A glycine, with no side chain at all, leaves an open patch on a lysine-rich helix of our target, a bacterial dodecin domain-containing protein. That helix and its neighbouring strands and loops form the site for an antibody Fv. Every structure and binding outcome here is a computed prediction, with no measurement behind it.

Target: MSTVVKVIEINAASKKGLEDAVAGGLKKVSKSVKNIKGAWVNGIKVVTNDDGSIDEWRVDLKVSFLVS

Starting design: VH: QVQLVQSGAEVKKPGSSVKVSCKASGYTFERYGISWVRQAPGQGLEYLGIIRLIFDLINYNEKFKGRVTITADKSTSTAYMELSSLRSEDTAVYYCARFTDIITKGEPDVAVWGQGTMVTVSS VL: DVVMTQSPLSLPVTLGQPASISCRSSQSLLYSSDKADLYWFQQRPGQSPRRLIYEGSNRDSGVPDRFSGSGSGTDFTLKISRVEAEDVGVYYCMQDDEQPWTFGQGTKLEIK

Here is the predicted structure of the unmutated complex.
Amino acid sequence: MSTVVKVIEINAASKKGLEDAVAGGLKKVSKSVKNIKGAWVNGIKVVTNDDGSIDEWRVDLKVSFLVS
Amino acid sequence: QVQLVQSGAEVKKPGSSVKVSCKASGYTFERYGISWVRQAPGQGLEYLGIIRLIFDLINYNEKFKGRVTITADKSTSTAYMELSSLRSEDTAVYYCARFTDIITKGEPDVAVWGQGTMVTVSS
Amino acid sequence: DVVMTQSPLSLPVTLGQPASISCRSSQSLLYSSDKADLYWFQQRPGQSPRRLIYEGSNRDSGVPDRFSGSGSGTDFTLKISRVEAEDVGVYYCMQDDEQPWTFGQGTKLEIK
């Protein structure tokens, strides 16, 4: 039995905040795989309303996980 | 343009098998799952299963008890669904769909359904 | 299996009036503070289904803003603020929180 580390890049988002966006993205991946090893927050973007207030935090994540 | 194109309609006898193809284009095939859903005449939608190549994962609706086999060919960007031991109640339109639960960076964020494949099981 | 219960199953509506479709899940579909594993699809007569709403409340590209999705962890609503003739069809909710993925029974929207 061999173990392979795979890395995927995903987008995730939250209206609440950056930490919530990251945690939500990882939870979504966790429904498909059980062995998430970590993630790199590769990029952060905000979407704003017309008045400059923050509408949504968006993140790009590199997520590593084990596949057997 | 993200697109899913399915094979044509089939008429089958009870006890036989049918294999429906779903060719994807406009995106990196292995990054998104392809799910299969059917709809019997005048009825609602019923999930059959999903293949996600990036996770090396296939899930089936256990209702079908191993009669469904889902495969994919990365070189042709084509997913397949095979239903064996056909019964008259398997008469339905079979759809493939990409309505992703994970958005891969650099790929279009769209949901798309194939046009459907009518499978008629009759003696 | 997660049970998805829609109401009403038949929804006759006068043109220009609002419509509201309810979907209840047998367990919470939240995976984050504001995202749920809940989708709404529209199926017009003779057509493939079309995604309207994803993650509980996000409108898909090209979907008119008269459609909106809202809800809590188990109770979700699709609203159409002003029904148009093109909105005739069957509407389905779906969850992808747990395998097997399951749909509601469908709500047939008709113009009366």

H: and L: mark the antibody's heavy and light chains, each numbered sequentially, and target residues have no prefix. The glycine is G24. The light chain covers it, the helix lysines K27, K28 and K31, and the loop around K15. The heavy chain reaches the helix end at S32 and the strand from I8 to N11. Each design is made from the best so far, called the reference, and compared with it.

What does L:K35→N do in CDR-L1?

Result: Predicted binding is weaker. The lysine forms a salt bridge with E56, and with asparagine the model cannot place the antibody reliably. A shorter, neutral side chain probably cannot replace that charge pair.

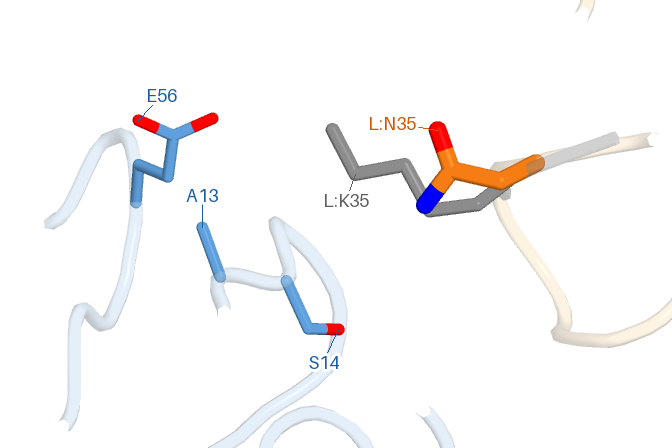
L:K35→N near A13, S14 and E56, with the old side chain gray, the new one orange and target residues blue. In every panel, a dashed line is a polar contact in that particular model; the text follows the consensus of the predictions, so the two can differ.

How does the same loop respond to L:Y31→F?

Result: The design ranks better and becomes the reference. Both rings lie against G24, K27 and K28, so the contacts alone do not explain the gain. Plausibly, a surface made of glycine and the hydrocarbon stems of lysines prefers a ring without a polar hydroxyl.

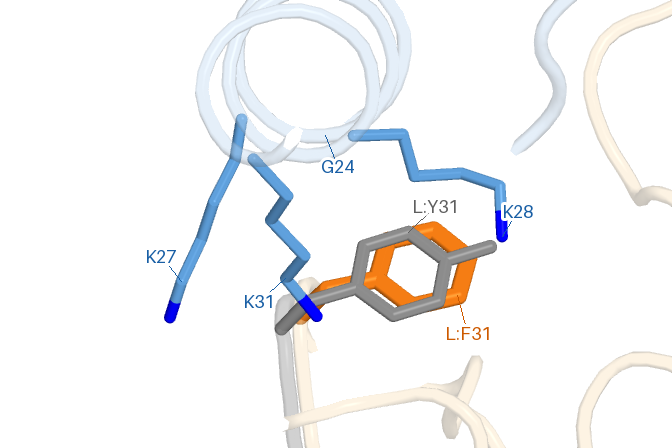
L:Y31→F beside G24, K27, K28 and K31.

What follows from L:D37→Y, also in CDR-L1?

Result: The predicted effect is strongly negative. The aspartate pairs with K28 and K31, while the tyrosine design has no dependable pose. Lost charge, added bulk or both may be responsible.

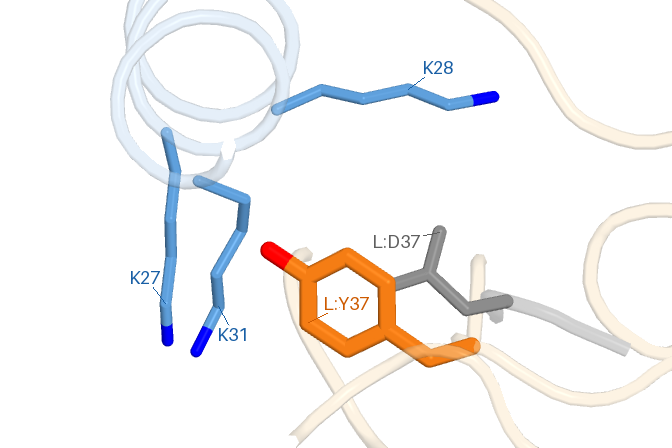
L:D37→Y with K27, K28 and K31.

And what about L:D97→S in CDR-L3?

Result: The ranking is about the same, and the reference stays. Serine gives up a salt bridge to K31 and only grazes that lysine. Neighbouring L:D96 gains a salt bridge and a backbone hydrogen bond to K31, which may compensate.

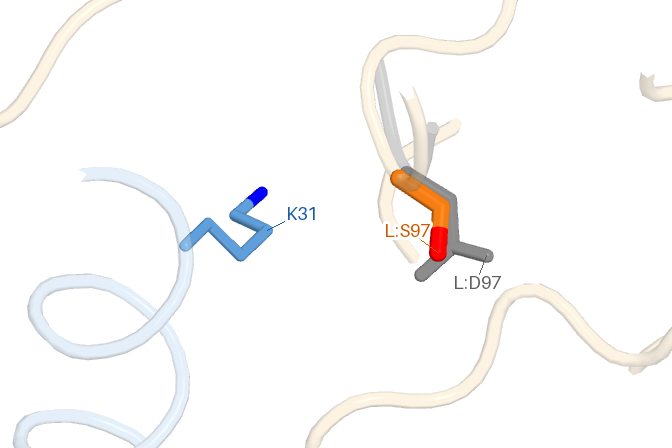
L:D97→S next to K31.

How does H:L57→F fare in CDR-H2?

Result: This design is predicted to bind better and is carried forward. Phenylalanine rests on S32 as leucine does, and nearby H:F55 now also reaches V29. The larger side chain may help seat the loop against the helix end.

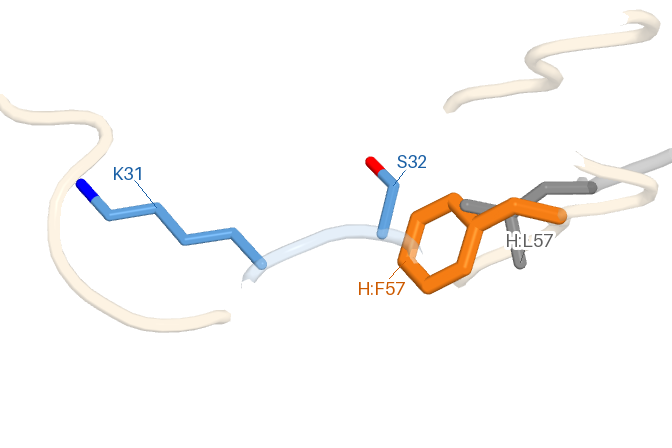
H:L57→F beside K31 and S32.

What happens if L:F31→Y now restores the hydroxyl?

Result: The design ranks worse. The ring still covers G24, K27 and K28, but L:L30 loses a backbone hydrogen bond to K27. The preference for phenylalanine thus holds with either residue tried so far at H:57.

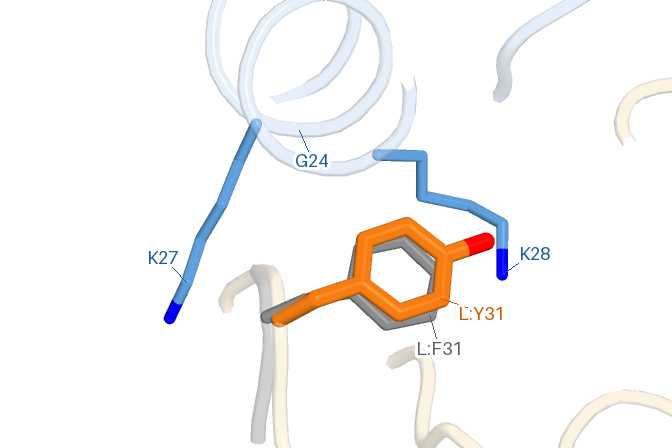
L:F31→Y against G24, K27 and K28.

Where does H:F57→Y/L:D97→H lead, changing CDR-H2 and CDR-L3 together?

Result: Predicted binding is stronger, and both mutations enter the reference. Tyrosine keeps the contact with S32. Histidine only brushes K27 and K31, and L:D96 again takes up a salt bridge and a backbone hydrogen bond to K31. Neither mutation is tested alone, so the credit cannot be assigned.

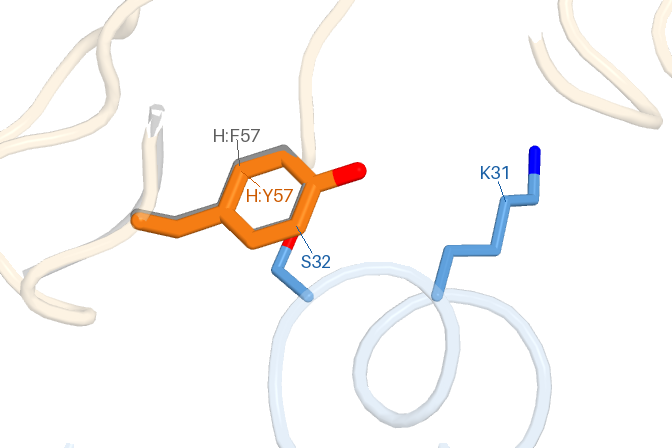
H:F57→Y near K31 and S32.

What comes of L:S32→G/L:H97→D, in CDR-L1 and CDR-L3?

Result: By the model, this design is far less likely to bind. L:S32 lightly touches D20 and G24, and glycine keeps only the touch on D20. The restored aspartate pairs with K27, and H:D56 with K6. Meanwhile L:D34 shifts from K15 to K16, moving away from E56 and losing its hydrogen bond to S14. A more flexible CDR-L1 could be the cause, though the mutations are not separated. New salt bridges evidently do not guarantee a better prediction.

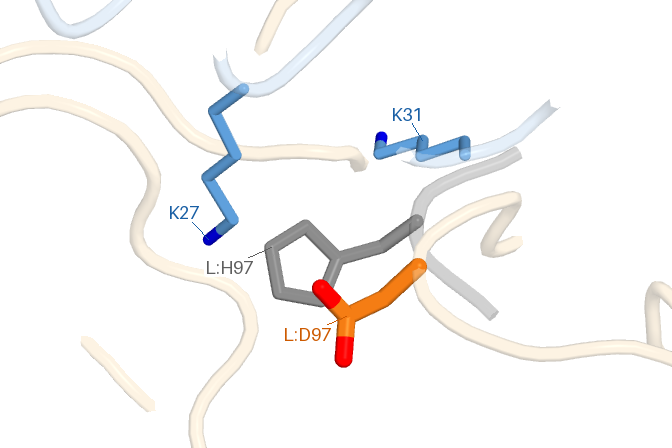
L:H97→D with K27 and K31.

What is the effect of H:D101→S in CDR-H3?

Result: Predicted binding is essentially unchanged, so the reference keeps its aspartate. That residue hardly meets K28, whereas serine makes a backbone hydrogen bond to it. The negative charge here seems to contribute little.

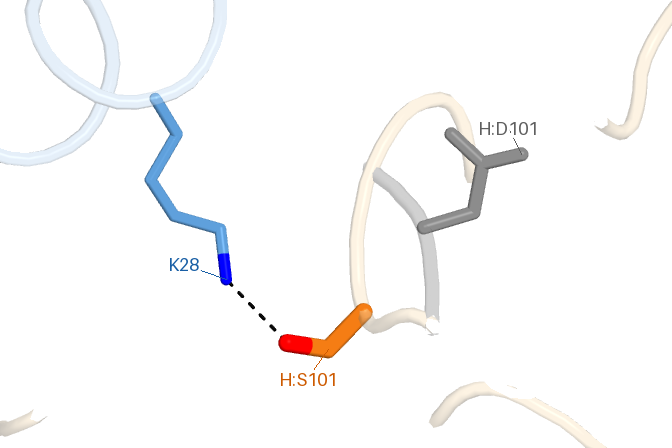
H:D101→S beside K28.

How does H:R52→Y/H:K105→R play out across CDR-H2 and CDR-H3?

Result: It ranks far worse. In the reference, H:R52 hydrogen-bonds to S32, while H:K105 lies along E9, holding it by a salt bridge and a backbone-to-backbone hydrogen bond. The new design yields no trustworthy pose, and either mutation could be responsible.

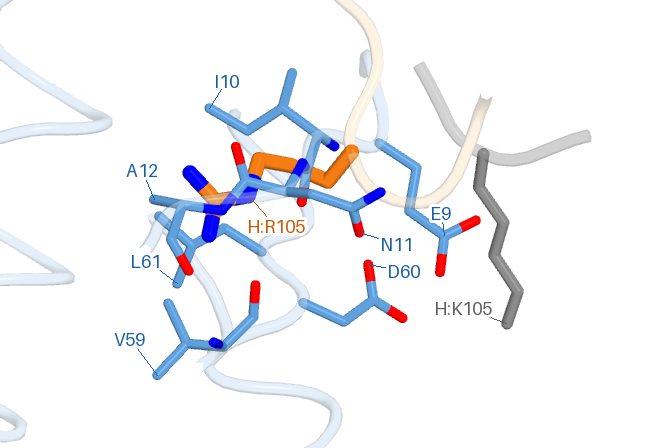
H:K105→R, laid onto the earlier design's pose, near E9, I10, N11 and D60.

What does a different ring, L:F31→H, do in CDR-L1?

Result: The predicted effect is negative. Histidine sits on G24, K27 and K28 just as phenylalanine does. Like tyrosine, it is more polar, which supports the inference that this patch favors a nonpolar ring.

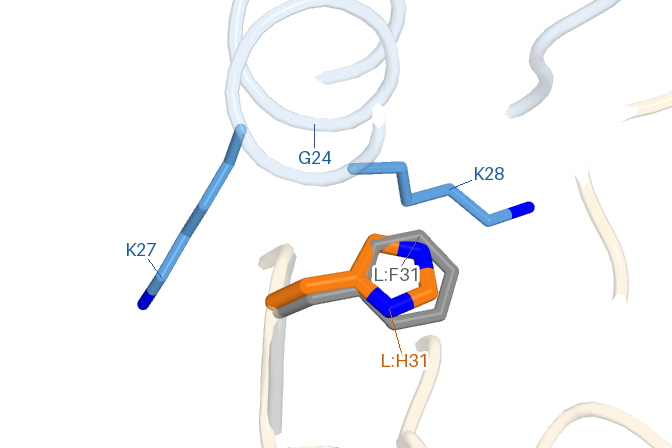
L:F31→H against G24, K27 and K28.

What if CDR-H3 and CDR-L1 change together, in H:K105→A/L:F31→Y?

Result: The design is predicted to bind worse. Alanine retains only a faint contact with E9, without the salt bridge or backbone hydrogen bond, and tyrosine covers G24 and K28 but no longer K27. Tyrosine alone ranks worse in earlier comparisons, so the cost of alanine remains unknown.

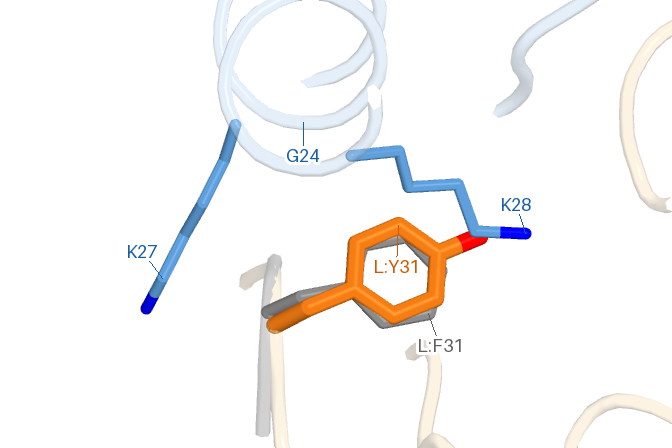
L:F31→Y with G24, K27 and K28.

How does CDR-H2 take H:R52→G?

Result: Predicted binding is much weaker. Glycine removes the side chain that hydrogen-bonds to S32, and the model settles on no convincing complex. This isolates the arginine as important, perhaps for that bond, perhaps also for supporting the loop's shape.

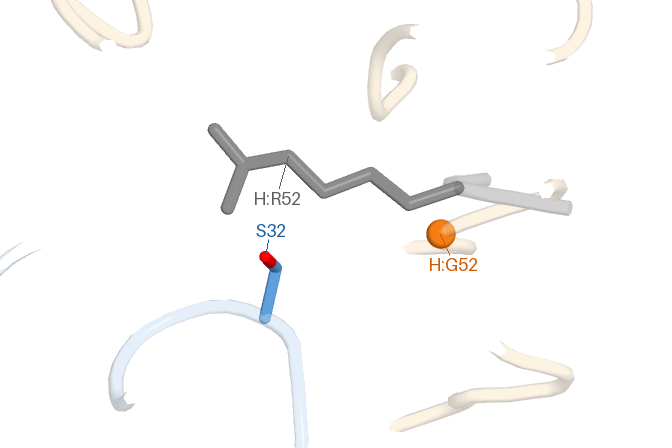
H:R52→G next to S32.

What does L:D34→G bring to CDR-L1?

Result: The design is much less likely to bind, by the model. The aspartate sits close to the like charges of D20 and E56, so removing it might look helpful. Yet it also rests on K15 and hydrogen-bonds to S14 and the K15 backbone, and with glycine the pose becomes uncertain. Those contacts, or a firmer loop, probably outweigh the repulsion.

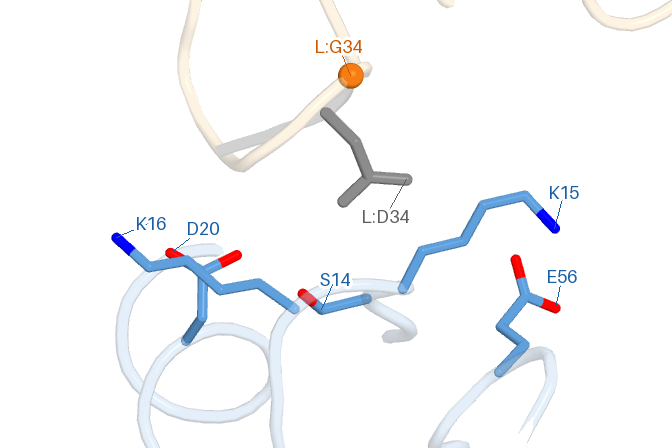
L:D34→G among S14, K15, K16, D20 and E56.

How does a positive charge in that loop, L:S32→K, fare?

Result: It ranks far worse. Serine's light contacts with D20 and G24 disappear, and lysine finds no lasting partner. L:F31 comes off G24 and K28, and L:S33 off K16, although L:D34 gains a salt bridge to K16 and L:K35 a hydrogen bond to the A13 backbone. Together with the earlier glycine design, this suggests that serine keeps the loop in register, being small without being too flexible.

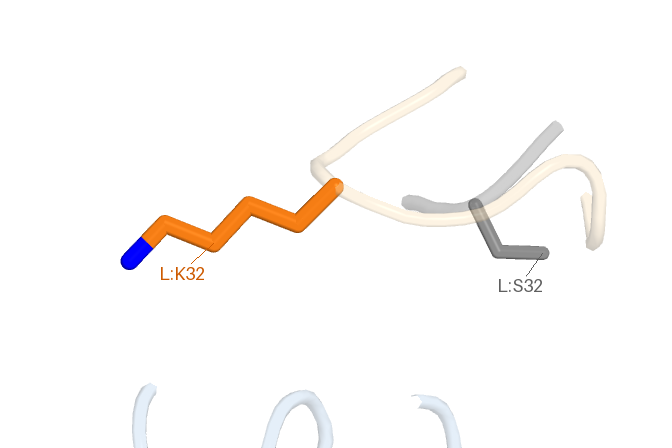
L:S32→K, with the old binder laid onto the new pose and no target residue near enough to draw.

The best design overall carries H:L57→Y/L:Y31→F/L:D97→H. It ranks far better than the start, and its predicted interface is moderately confident.

Final design: VH: QVQLVQSGAEVKKPGSSVKVSCKASGYTFERYGISWVRQAPGQGLEYLGIIRLIFDYINYNEKFKGRVTITADKSTSTAYMELSSLRSEDTAVYYCARFTDIITKGEPDVAVWGQGTMVTVSS VL: DVVMTQSPLSLPVTLGQPASISCRSSQSLLFSSDKADLYWFQQRPGQSPRRLIYEGSNRDSGVPDRFSGSGSGTDFTLKISRVEAEDVGVYYCMQDHEQPWTFGQGTKLEIK

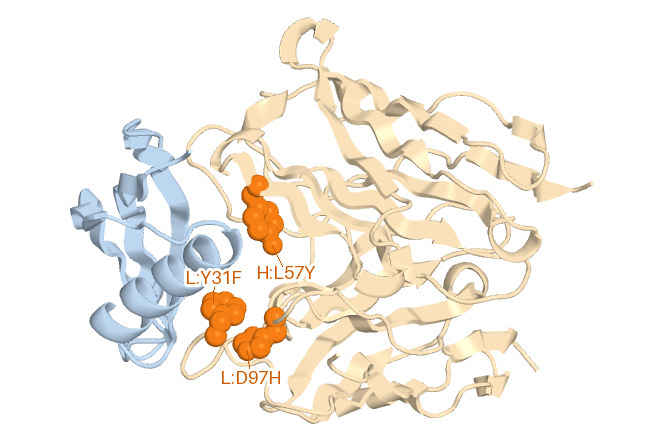
The whole final complex, with the target pale blue, the binder pale orange and side chains that differ from the start as orange spheres.

Against this target, the predictions favor a nonpolar ring at L:31, lying over G24 between the helix lysines, with acidic residues to meet the lysine tips: L:D37 and L:D96 at K31, and L:E55 at K28. In the rest of CDR-L1, they favor a small serine at L:32, a hydrogen-bonding aspartate at L:34 and a lysine at L:35 facing E56.

On the heavy chain, they favor H:R52 and an aromatic residue at H:57, both meeting S32. H:I54, H:F55 and H:I102 cover the hydrophobic surface of I8, I10, V29, V33 and F65, while H:I103 and H:K105 pair backbone to backbone with N11 and E9, though none of these residues is tested alone. L:97 and H:101 can each give up a negative charge at little predicted cost. The changes to avoid are polar rings at L:31, glycine at H:52 or L:34, lysine and possibly glycine at L:32, and mutations that remove the charge pairs of L:K35 or L:D37.